# Minibinder design against UPF0235 protein MAA8898_03561

The target was the bacterial UPF0235 protein MAA8898_03561.

Target sequence: MTLPDLSDLATPGTTFDVRVTPKAARNEIRRDATGLRVSVTTVPEGGKATAAVIKLLAKAIGVPKSRIDLVRGETSRDKVFRITD

Starting binder: MSEKELMARILRNIIYALLDIDDVMDEIFEELLSRASSEEARREIRRIKSIYSSYEDRPMDAVGRLYRRVKAQ

Co-folded model of the target and the binder:
Amino acid sequence: MTLPDLSDLATPGTTFDVRVTPKAARNEIRRDATGLRVSVTTVPEGGKATAAVIKLLAKAIGVPKSRIDLVRGETSRDKVFRITD
Amino acid sequence: MSEKELMARILRNIIYALLDIDDVMDEIFEELLSRASSEEARREIRRIKSIYSSYEDRPMDAVGRLYRRVKAQ
């Protein structure tokens, strides 16, 4: 699997918006002028989709999963994440 | 390809490999929790998972920092 290089987001304190599509055909990240779009094959229930999104973001950004906090949108497809130190 | 490009590619592959292993470990912990016969066993499995997660963070952070340094050259 080849994800875009999002290492420019790795600076602690960085926040970014993500539009999440759960139950997708494949895991992927797209970055365009409107922001980040993350698709995961995982179901949305029980926080599973959010966990899958964090795993993909960790790969693309190059930081541990523990450095990626969900700060808004716990029950929404429109989420805001923050990179912590 | 240049030495810089080769190093960046190797480091990115290591990042992917570390997180792929973490996916397998997550699946193993889920299976262990589903088979646990007591709340005591579940607590111990969660404790071990927490320990594993903290070990994974260090090499992942180190490789990620090195990758970004190489890319910035």
């Amino acid at each position: 699997m080849t994800l875009p290089d999002l290492s420019d987001l790795a600076t602690p304190g960085t926040t970014f918006d993500v539009r999440v599509t759960p139950k997708a055909a494949r895991n992927e990240i797209r970055r365009d002028a409107t922001g980040l779009r993350v698709s995961v094959t995982t179901v949305p229930e029980g926080g599973k989709a959010t966990a899958a999104v964090i795993k993909l973001l960790a790969k693309a950004i190059g930081v541990p999963k523990s450095r990626i906090d969900l700060v808004r949108g716990e029950t929404s497809r429109d989420k805001v994440f923050r990179i912590t130190d | 390809m240049s030495e810089k490009e080769l190093m960046a590619r190797i480091l990115r592959n290591i990042i992917y490999a570390l997180l792929d292993i973490d996916d397998v470990m997550d699946e193993i912990f889920e299976e262990l929790l589903s088979r646990a016969s007591s709340e005591e066993a579940r607590r111990e499995i969660r404790r071990i998972k927490s320990i594993y997660s903290s070990y994974e963070d260090r090499p992942m952070d180190a490789v990620g920092r090195l990758y970004r340094r190489v890319k910035a050259q």

All structures and binding changes described here are computational predictions, not measurements.

## 1. D61E

Asp61, on the binder's second helix, packed against target Pro64. For D61E, predicted binding was steady, and the change was not kept. The longer glutamate added a salt bridge to target Arg67, but binder Arg68 now also lay near that arginine, and their repulsion may have offset the gain.

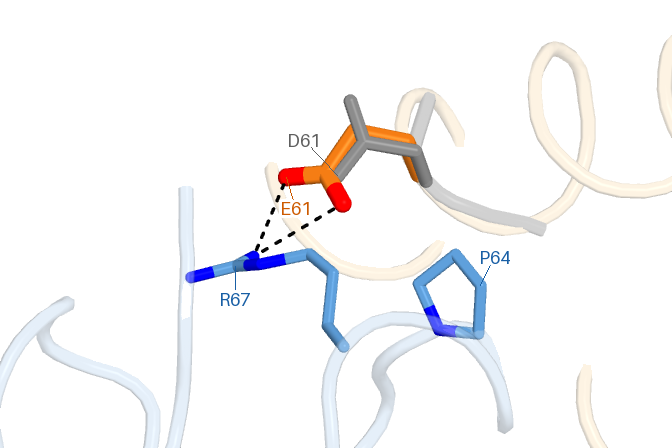
D61E beside target Pro64 and Arg67, with the old side chain gray, the new one orange and target residues blue. These views use one predicted model apiece and draw its polar contacts as dashes; only those that persist from model to model count as bonds in the text.

## 2. I15Y and Y67R

Ile15, on the binder's first helix, rested on target Gly62, while Tyr67, on the second, hydrogen-bonded to target Asp5 and packed against Asp5 and Ser7. With I15Y and Y67R, predicted binding weakened sharply, and both were dropped. The variant had no reliable placement on the target. Crowding at 15 or losing the ring at 67 could have been responsible.

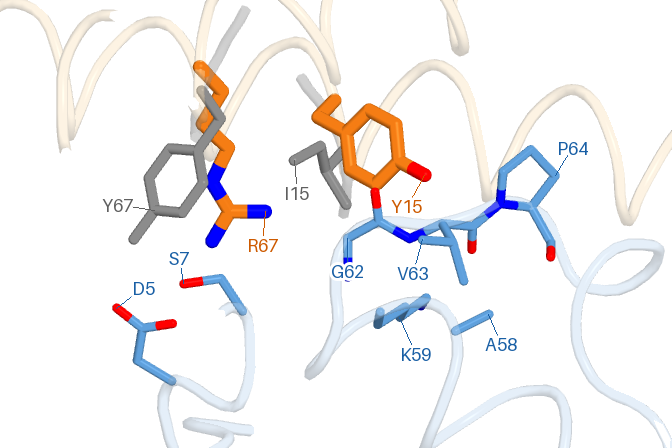
I15Y and Y67R with target Asp5, Ser7, Ala58, Lys59 and Gly62 to Pro64.

## 3. G64K

Binder Gly64, in the second helix, only grazed target Gly62. The G64K variant was predicted to perform far worse than the working design and was discarded. No dependable binding arrangement emerged. Glycine probably let the helix approach the target backbone closely, leaving no room for lysine.

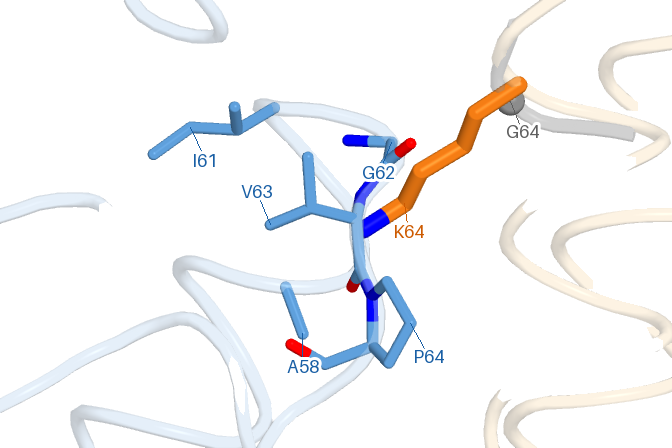
G64K laid onto the earlier design's pose, with target Ala58 and Ile61 to Pro64.

## 4. I15L and M60K

Binder Ile15 touched target Gly62, and Met60, on the second helix, covered target Gly62, Val63 and Pro64. For I15L with M60K, predicted binding was much lower, and neither was kept. The binder's position became uncertain. A charge against this largely nonpolar patch could have been costly, though the differently branched leucine may also have mattered.

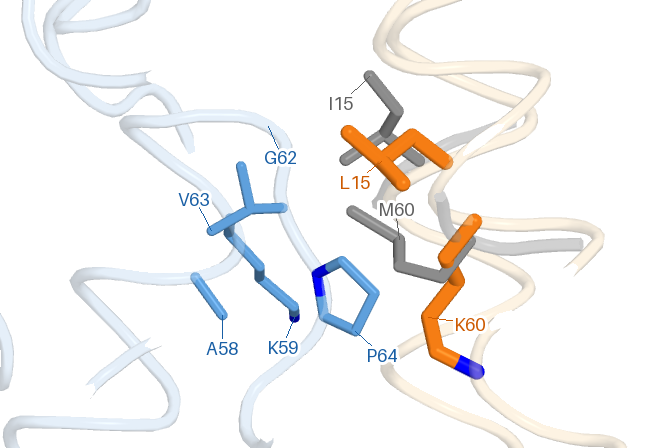
M60K and I15L with target Ala58, Lys59 and Gly62 to Pro64.

## 5. D57L

Asp57, on the binder's second helix, packed on target Pro64 and hydrogen-bonded to Ser66. With D57L, modelled binding weakened, so aspartate stayed. Leucine still met Pro64 but could not bond to the serine, a likely cause of the decline. Binder Met60 also lost touch with target Gly62 and Val63, and binder Asp23 switched from target Lys55 to Lys65.

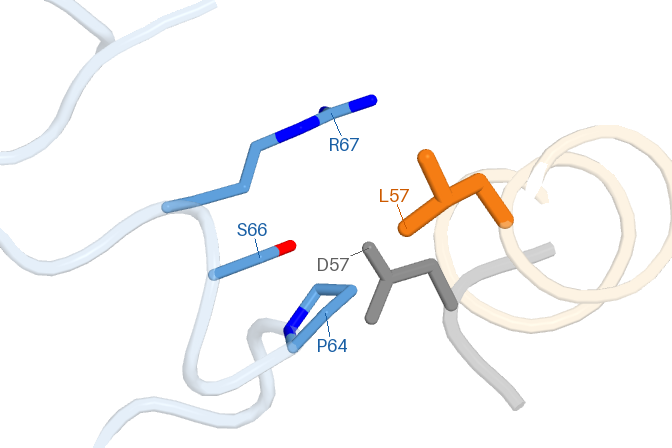
D57L with target Pro64, Ser66 and Arg67.

## 6. Y16F

Tyr16, on the binder's first helix, hydrogen-bonded to the backbone of target Leu3 and packed against Lys59. The Y16F variant was predicted to outperform the working design and replaced it. Phenylalanine packed on both Leu3 and Lys59, although the hydrogen bond disappeared, as did a salt bridge from binder Arg12 to target Asp5. The hydroxyl may have fitted awkwardly between these target residues.

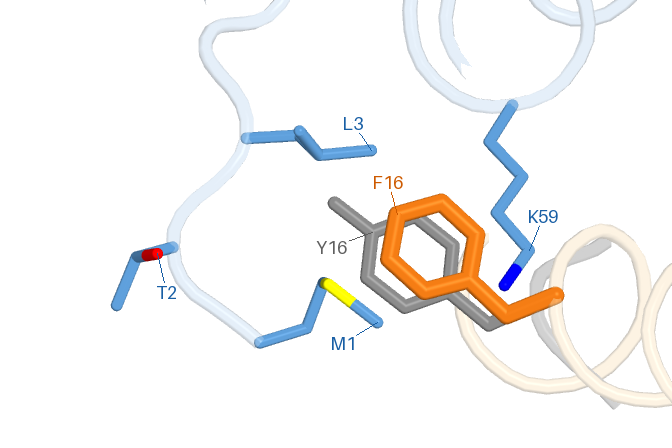
Y16F with target Met1, Thr2, Leu3 and Lys59.

## 7. Y67F

Binder Tyr67 lay against target Asp5 and Ser7, hydrogen-bonding to Asp5. For Y67F, computed binding was steady, and tyrosine was retained. Phenylalanine preserved the packing without the bond, suggesting that the hydroxyl contributed little. Elsewhere, binder Asp22 lost its salt bridge to target Lys65.

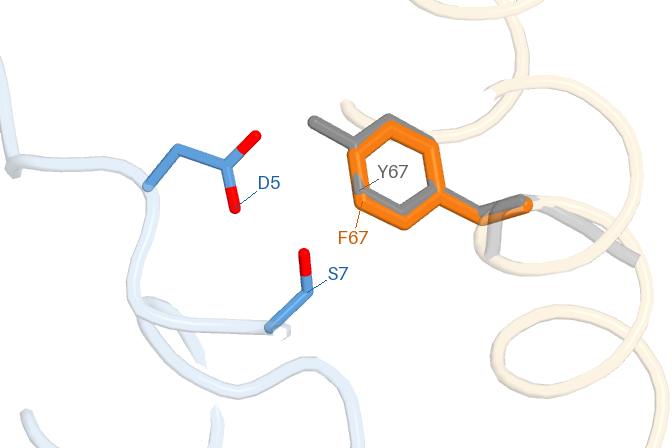
Y67F with target Asp5 and Ser7.

## 8. Y67M

The same binder tyrosine, resting on target Asp5 and Ser7, next became methionine. With Y67M, predicted binding fell steeply, and the change was rejected. The complex could no longer be modelled with confidence. Since phenylalanine had been tolerated, a flat, rigid ring seemed to offer something a flexible chain could not.

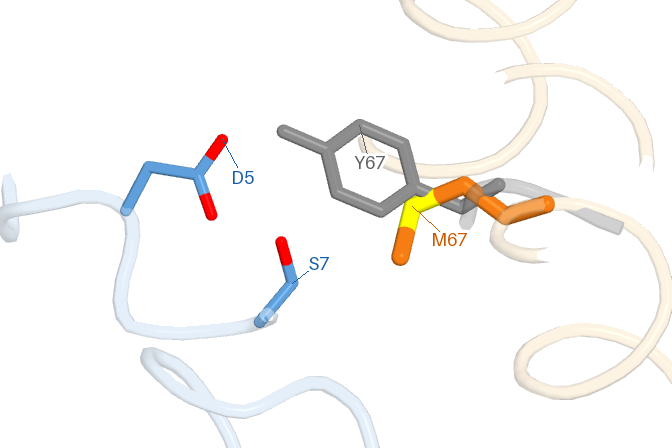
Y67M with target Asp5 and Ser7.

## 9. L19H

Leu19, on the binder's first helix, packed against target Ala58 and Lys59. The L19H variant did better than the working design in the prediction and was carried forward. Histidine kept that packing and added hydrogen bonds to the backbone of target Ala58 and Val63, while binder Met60 drew away from target Gly62 and Val63. A compact polar ring plausibly suited this exposed backbone.

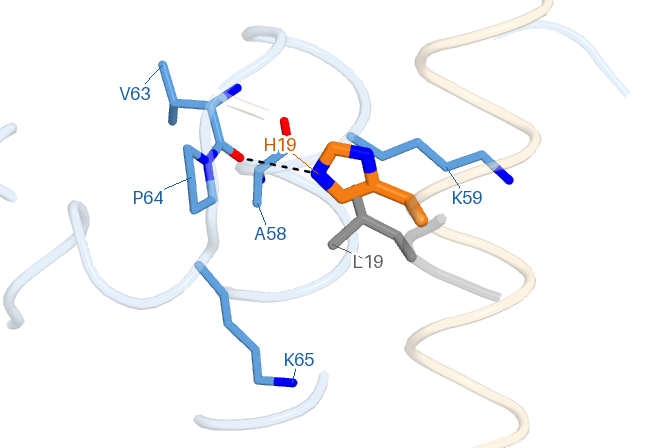
L19H with target Ala58, Lys59 and Val63 to Lys65.

## 10. I15K

Binder Ile15 now only brushed target Lys59 and Gly62. For I15K, predicted binding was lower, so isoleucine remained. Lysine packed on Gly62, but binder Arg12 lost contacts with target Pro4 and Asp5, and binder Phe16 left target Leu3. Binder Arg65 also approached target Arg67. The long, charged side chain may have unsettled the helix beside an already positive surface.

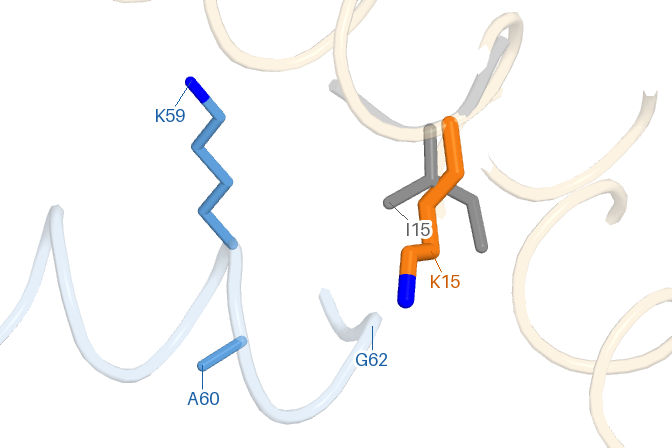
I15K with target Lys59, Ala60 and Gly62.

## 11. F16N and Y67H

Binder Phe16 packed on target Leu3 and Lys59, and binder Tyr67 engaged target Asp5 and Ser7. With F16N and Y67H, predicted binding held steady, and neither was adopted. Asn16 kept only the Lys59 contact, and His67 scarcely reached Asp5 and Ser7. Binder Arg12 moved from target Leu3, Pro4 and Asp5 to hydrogen-bond with the backbone of Lys59 and Ala60, perhaps compensating for those losses.

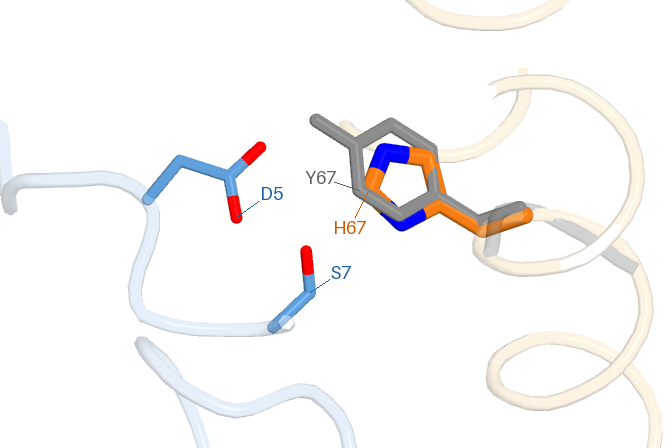
Y67H with target Asp5 and Ser7.

## 12. D20E and R68H

Asp20, on the binder's first helix, formed a salt bridge with target Lys59. Arg68, on the second, packed on target Ser7 and Ala10 and hydrogen-bonded to the Gly62 backbone, close to the like-charged target Arg67. The D20E and R68H variant was predicted to perform worse than the working design and was set aside.

Glu20 kept the bridge, and binder Asp23 also paired with Lys59. His68 kept the packing but bonded to the backbone of target Ile61 instead. Arginine's reach may have mattered, though the two changes were not tested separately.

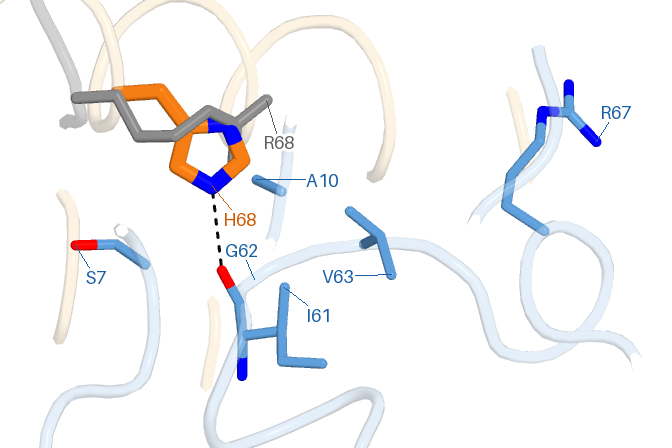
R68H with target Ser7, Ala10, Ile61 to Val63 and Arg67.

## 13. D23Q and D57Q

Asp23, on the binder's first helix, made only faint contact with target Lys55, while binder Asp57 met target Pro64 and Ser66. For D23Q with D57Q, modelled binding was unchanged, and both aspartates stayed. Gln23 hydrogen-bonded to Lys55, and Gln57 preserved both the Pro64 packing and the Ser66 bond. Taken with D57L, this suggested that position 57 needed hydrogen bonding more than charge.

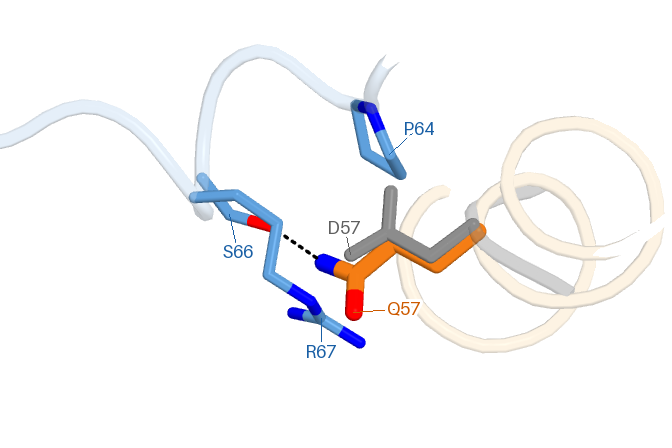
D57Q with target Pro64, Ser66 and Arg67.

## 14. E56A and D61E

Glu56, on the binder's second helix, had no consistent target contact. Binder Asp61 packed on target Pro64 and by now formed a salt bridge with Arg67. With E56A and D61E, predicted binding improved, and the variant became the working design.

Ala56 likewise made no lasting contact, and Glu61 had the same partners as aspartate, so the contacts did not explain the gain. D61E alone had been neutral in the starting binder and E56A was never tried alone, so neither could be credited individually.

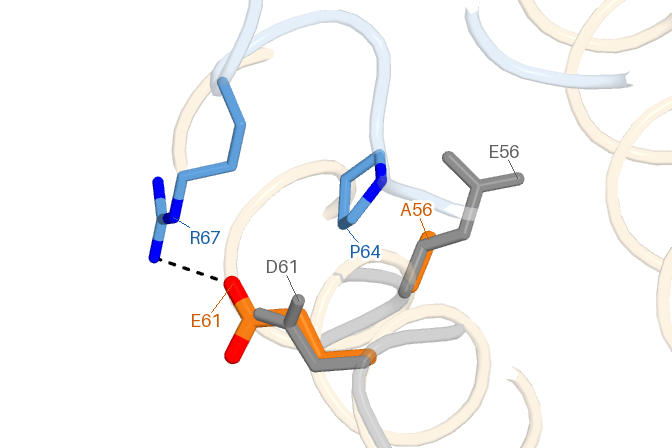
D61E and E56A with target Pro64 and Arg67.

## 15. H19W

In the working design, binder His19 packed on target Ala58 and Lys59, its backbone hydrogen bonds no longer evident. The H19W variant was predicted to fare worse than the working design and was not kept. Tryptophan bonded to the backbone of target Ala58 and Val63 and extended the packing to Gly62 and Val63, while binder Arg12 lost its bridge to target Asp5. Despite the extra contacts, the larger ring may have strained the fit.

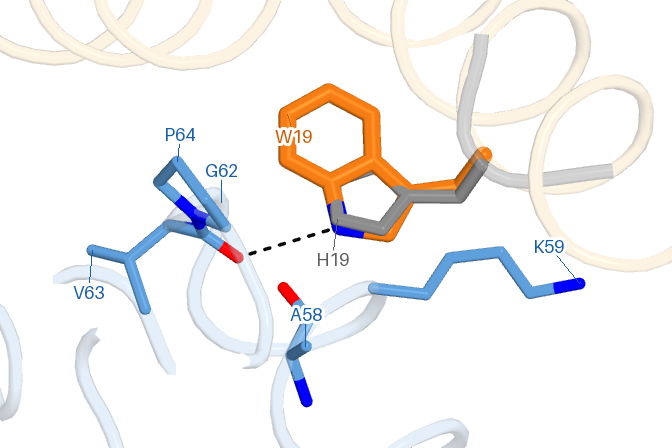
H19W with target Ala58, Lys59 and Gly62 to Pro64.

## 16. M60Y

Binder Met60 at this point packed only against target Pro64. For M60Y, predicted binding was far lower, so methionine stayed. Tyrosine added packing and a backbone hydrogen bond at target Val63, but contacts shifted along the first helix. Binder Ile15 and Asp23 gained contacts, while Arg12, Phe16 and Asp26 lost interactions with target Asp5, Leu3 and Lys55, respectively. The bulky ring probably disturbed how the binder sat.

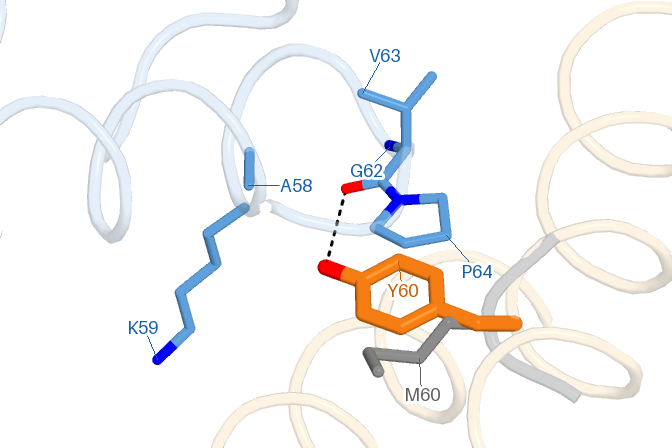
M60Y with target Ala58, Lys59 and Gly62 to Pro64.

## 17. E61V

Binder Glu61 packed on target Pro64 and paired with Arg67. With E61V, computed binding held steady, and glutamate was retained. Valine kept the proline contact without the salt bridge, and binder Asp26 stopped packing on target Lys55. The bridge to Arg67 therefore appeared dispensable.

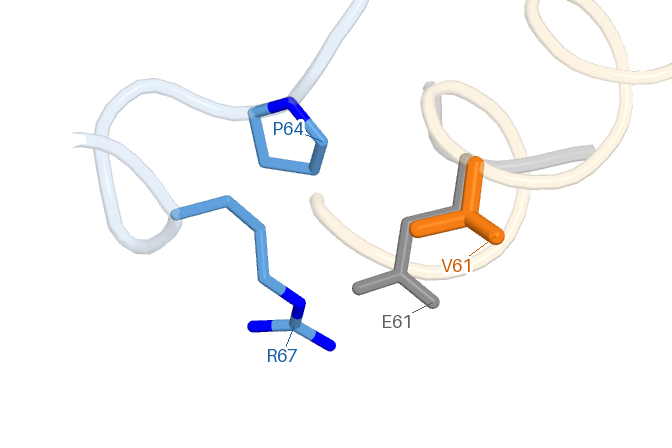
E61V with target Pro64 and Arg67.

The best design came from variant 14 and carried Y16F, L19H, E56A and D61E. It was predicted to bind far better than the starting binder, with a confidently modelled interface.

Final binder: MSEKELMARILRNIIFALHDIDDVMDEIFEELLSRASSEEARREIRRIKSIYSSYADRPMEAVGRLYRRVKAQ

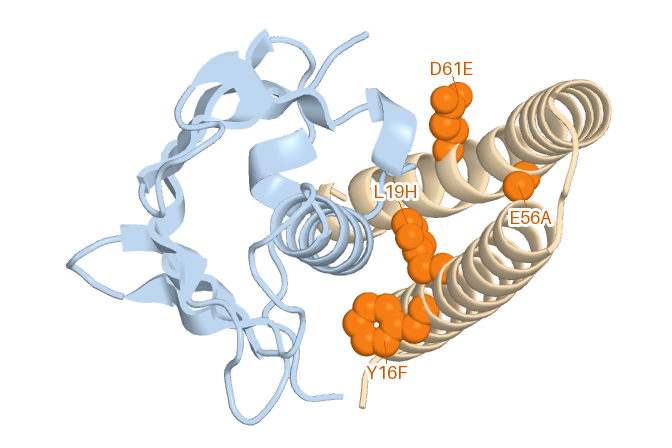
The final complex, with the target pale blue, the binder pale orange and side chains that differ from the start as orange spheres.

## What this target wants from a binder

The predictions favored a close fit against target Ala58 to Pro64, using modest side chains: isoleucine at binder position 15, histidine at 19, methionine at 60 and glycine at 64. Lysine at 15 or 64, tryptophan at 19 and tyrosine at 60 all lowered predicted binding, even where they added contacts.

Near the target's N-terminus, the models preferred phenylalanine to tyrosine at binder position 16 and favored a ring at 67, where methionine was best avoided. Binder Arg12 and Lys71 paired with target Asp5, and binder Arg68 reached the target Gly62 backbone, though none of the three was changed alone.

The target's basic side was met by acids, with binder Asp20, Asp22 and Asp26 serving target Lys59, Lys65 and Lys55. The predictions favored a hydrogen-bonding side chain at binder position 57 for target Ser66, whereas position 61 accepted either an acid or valine against target Pro64.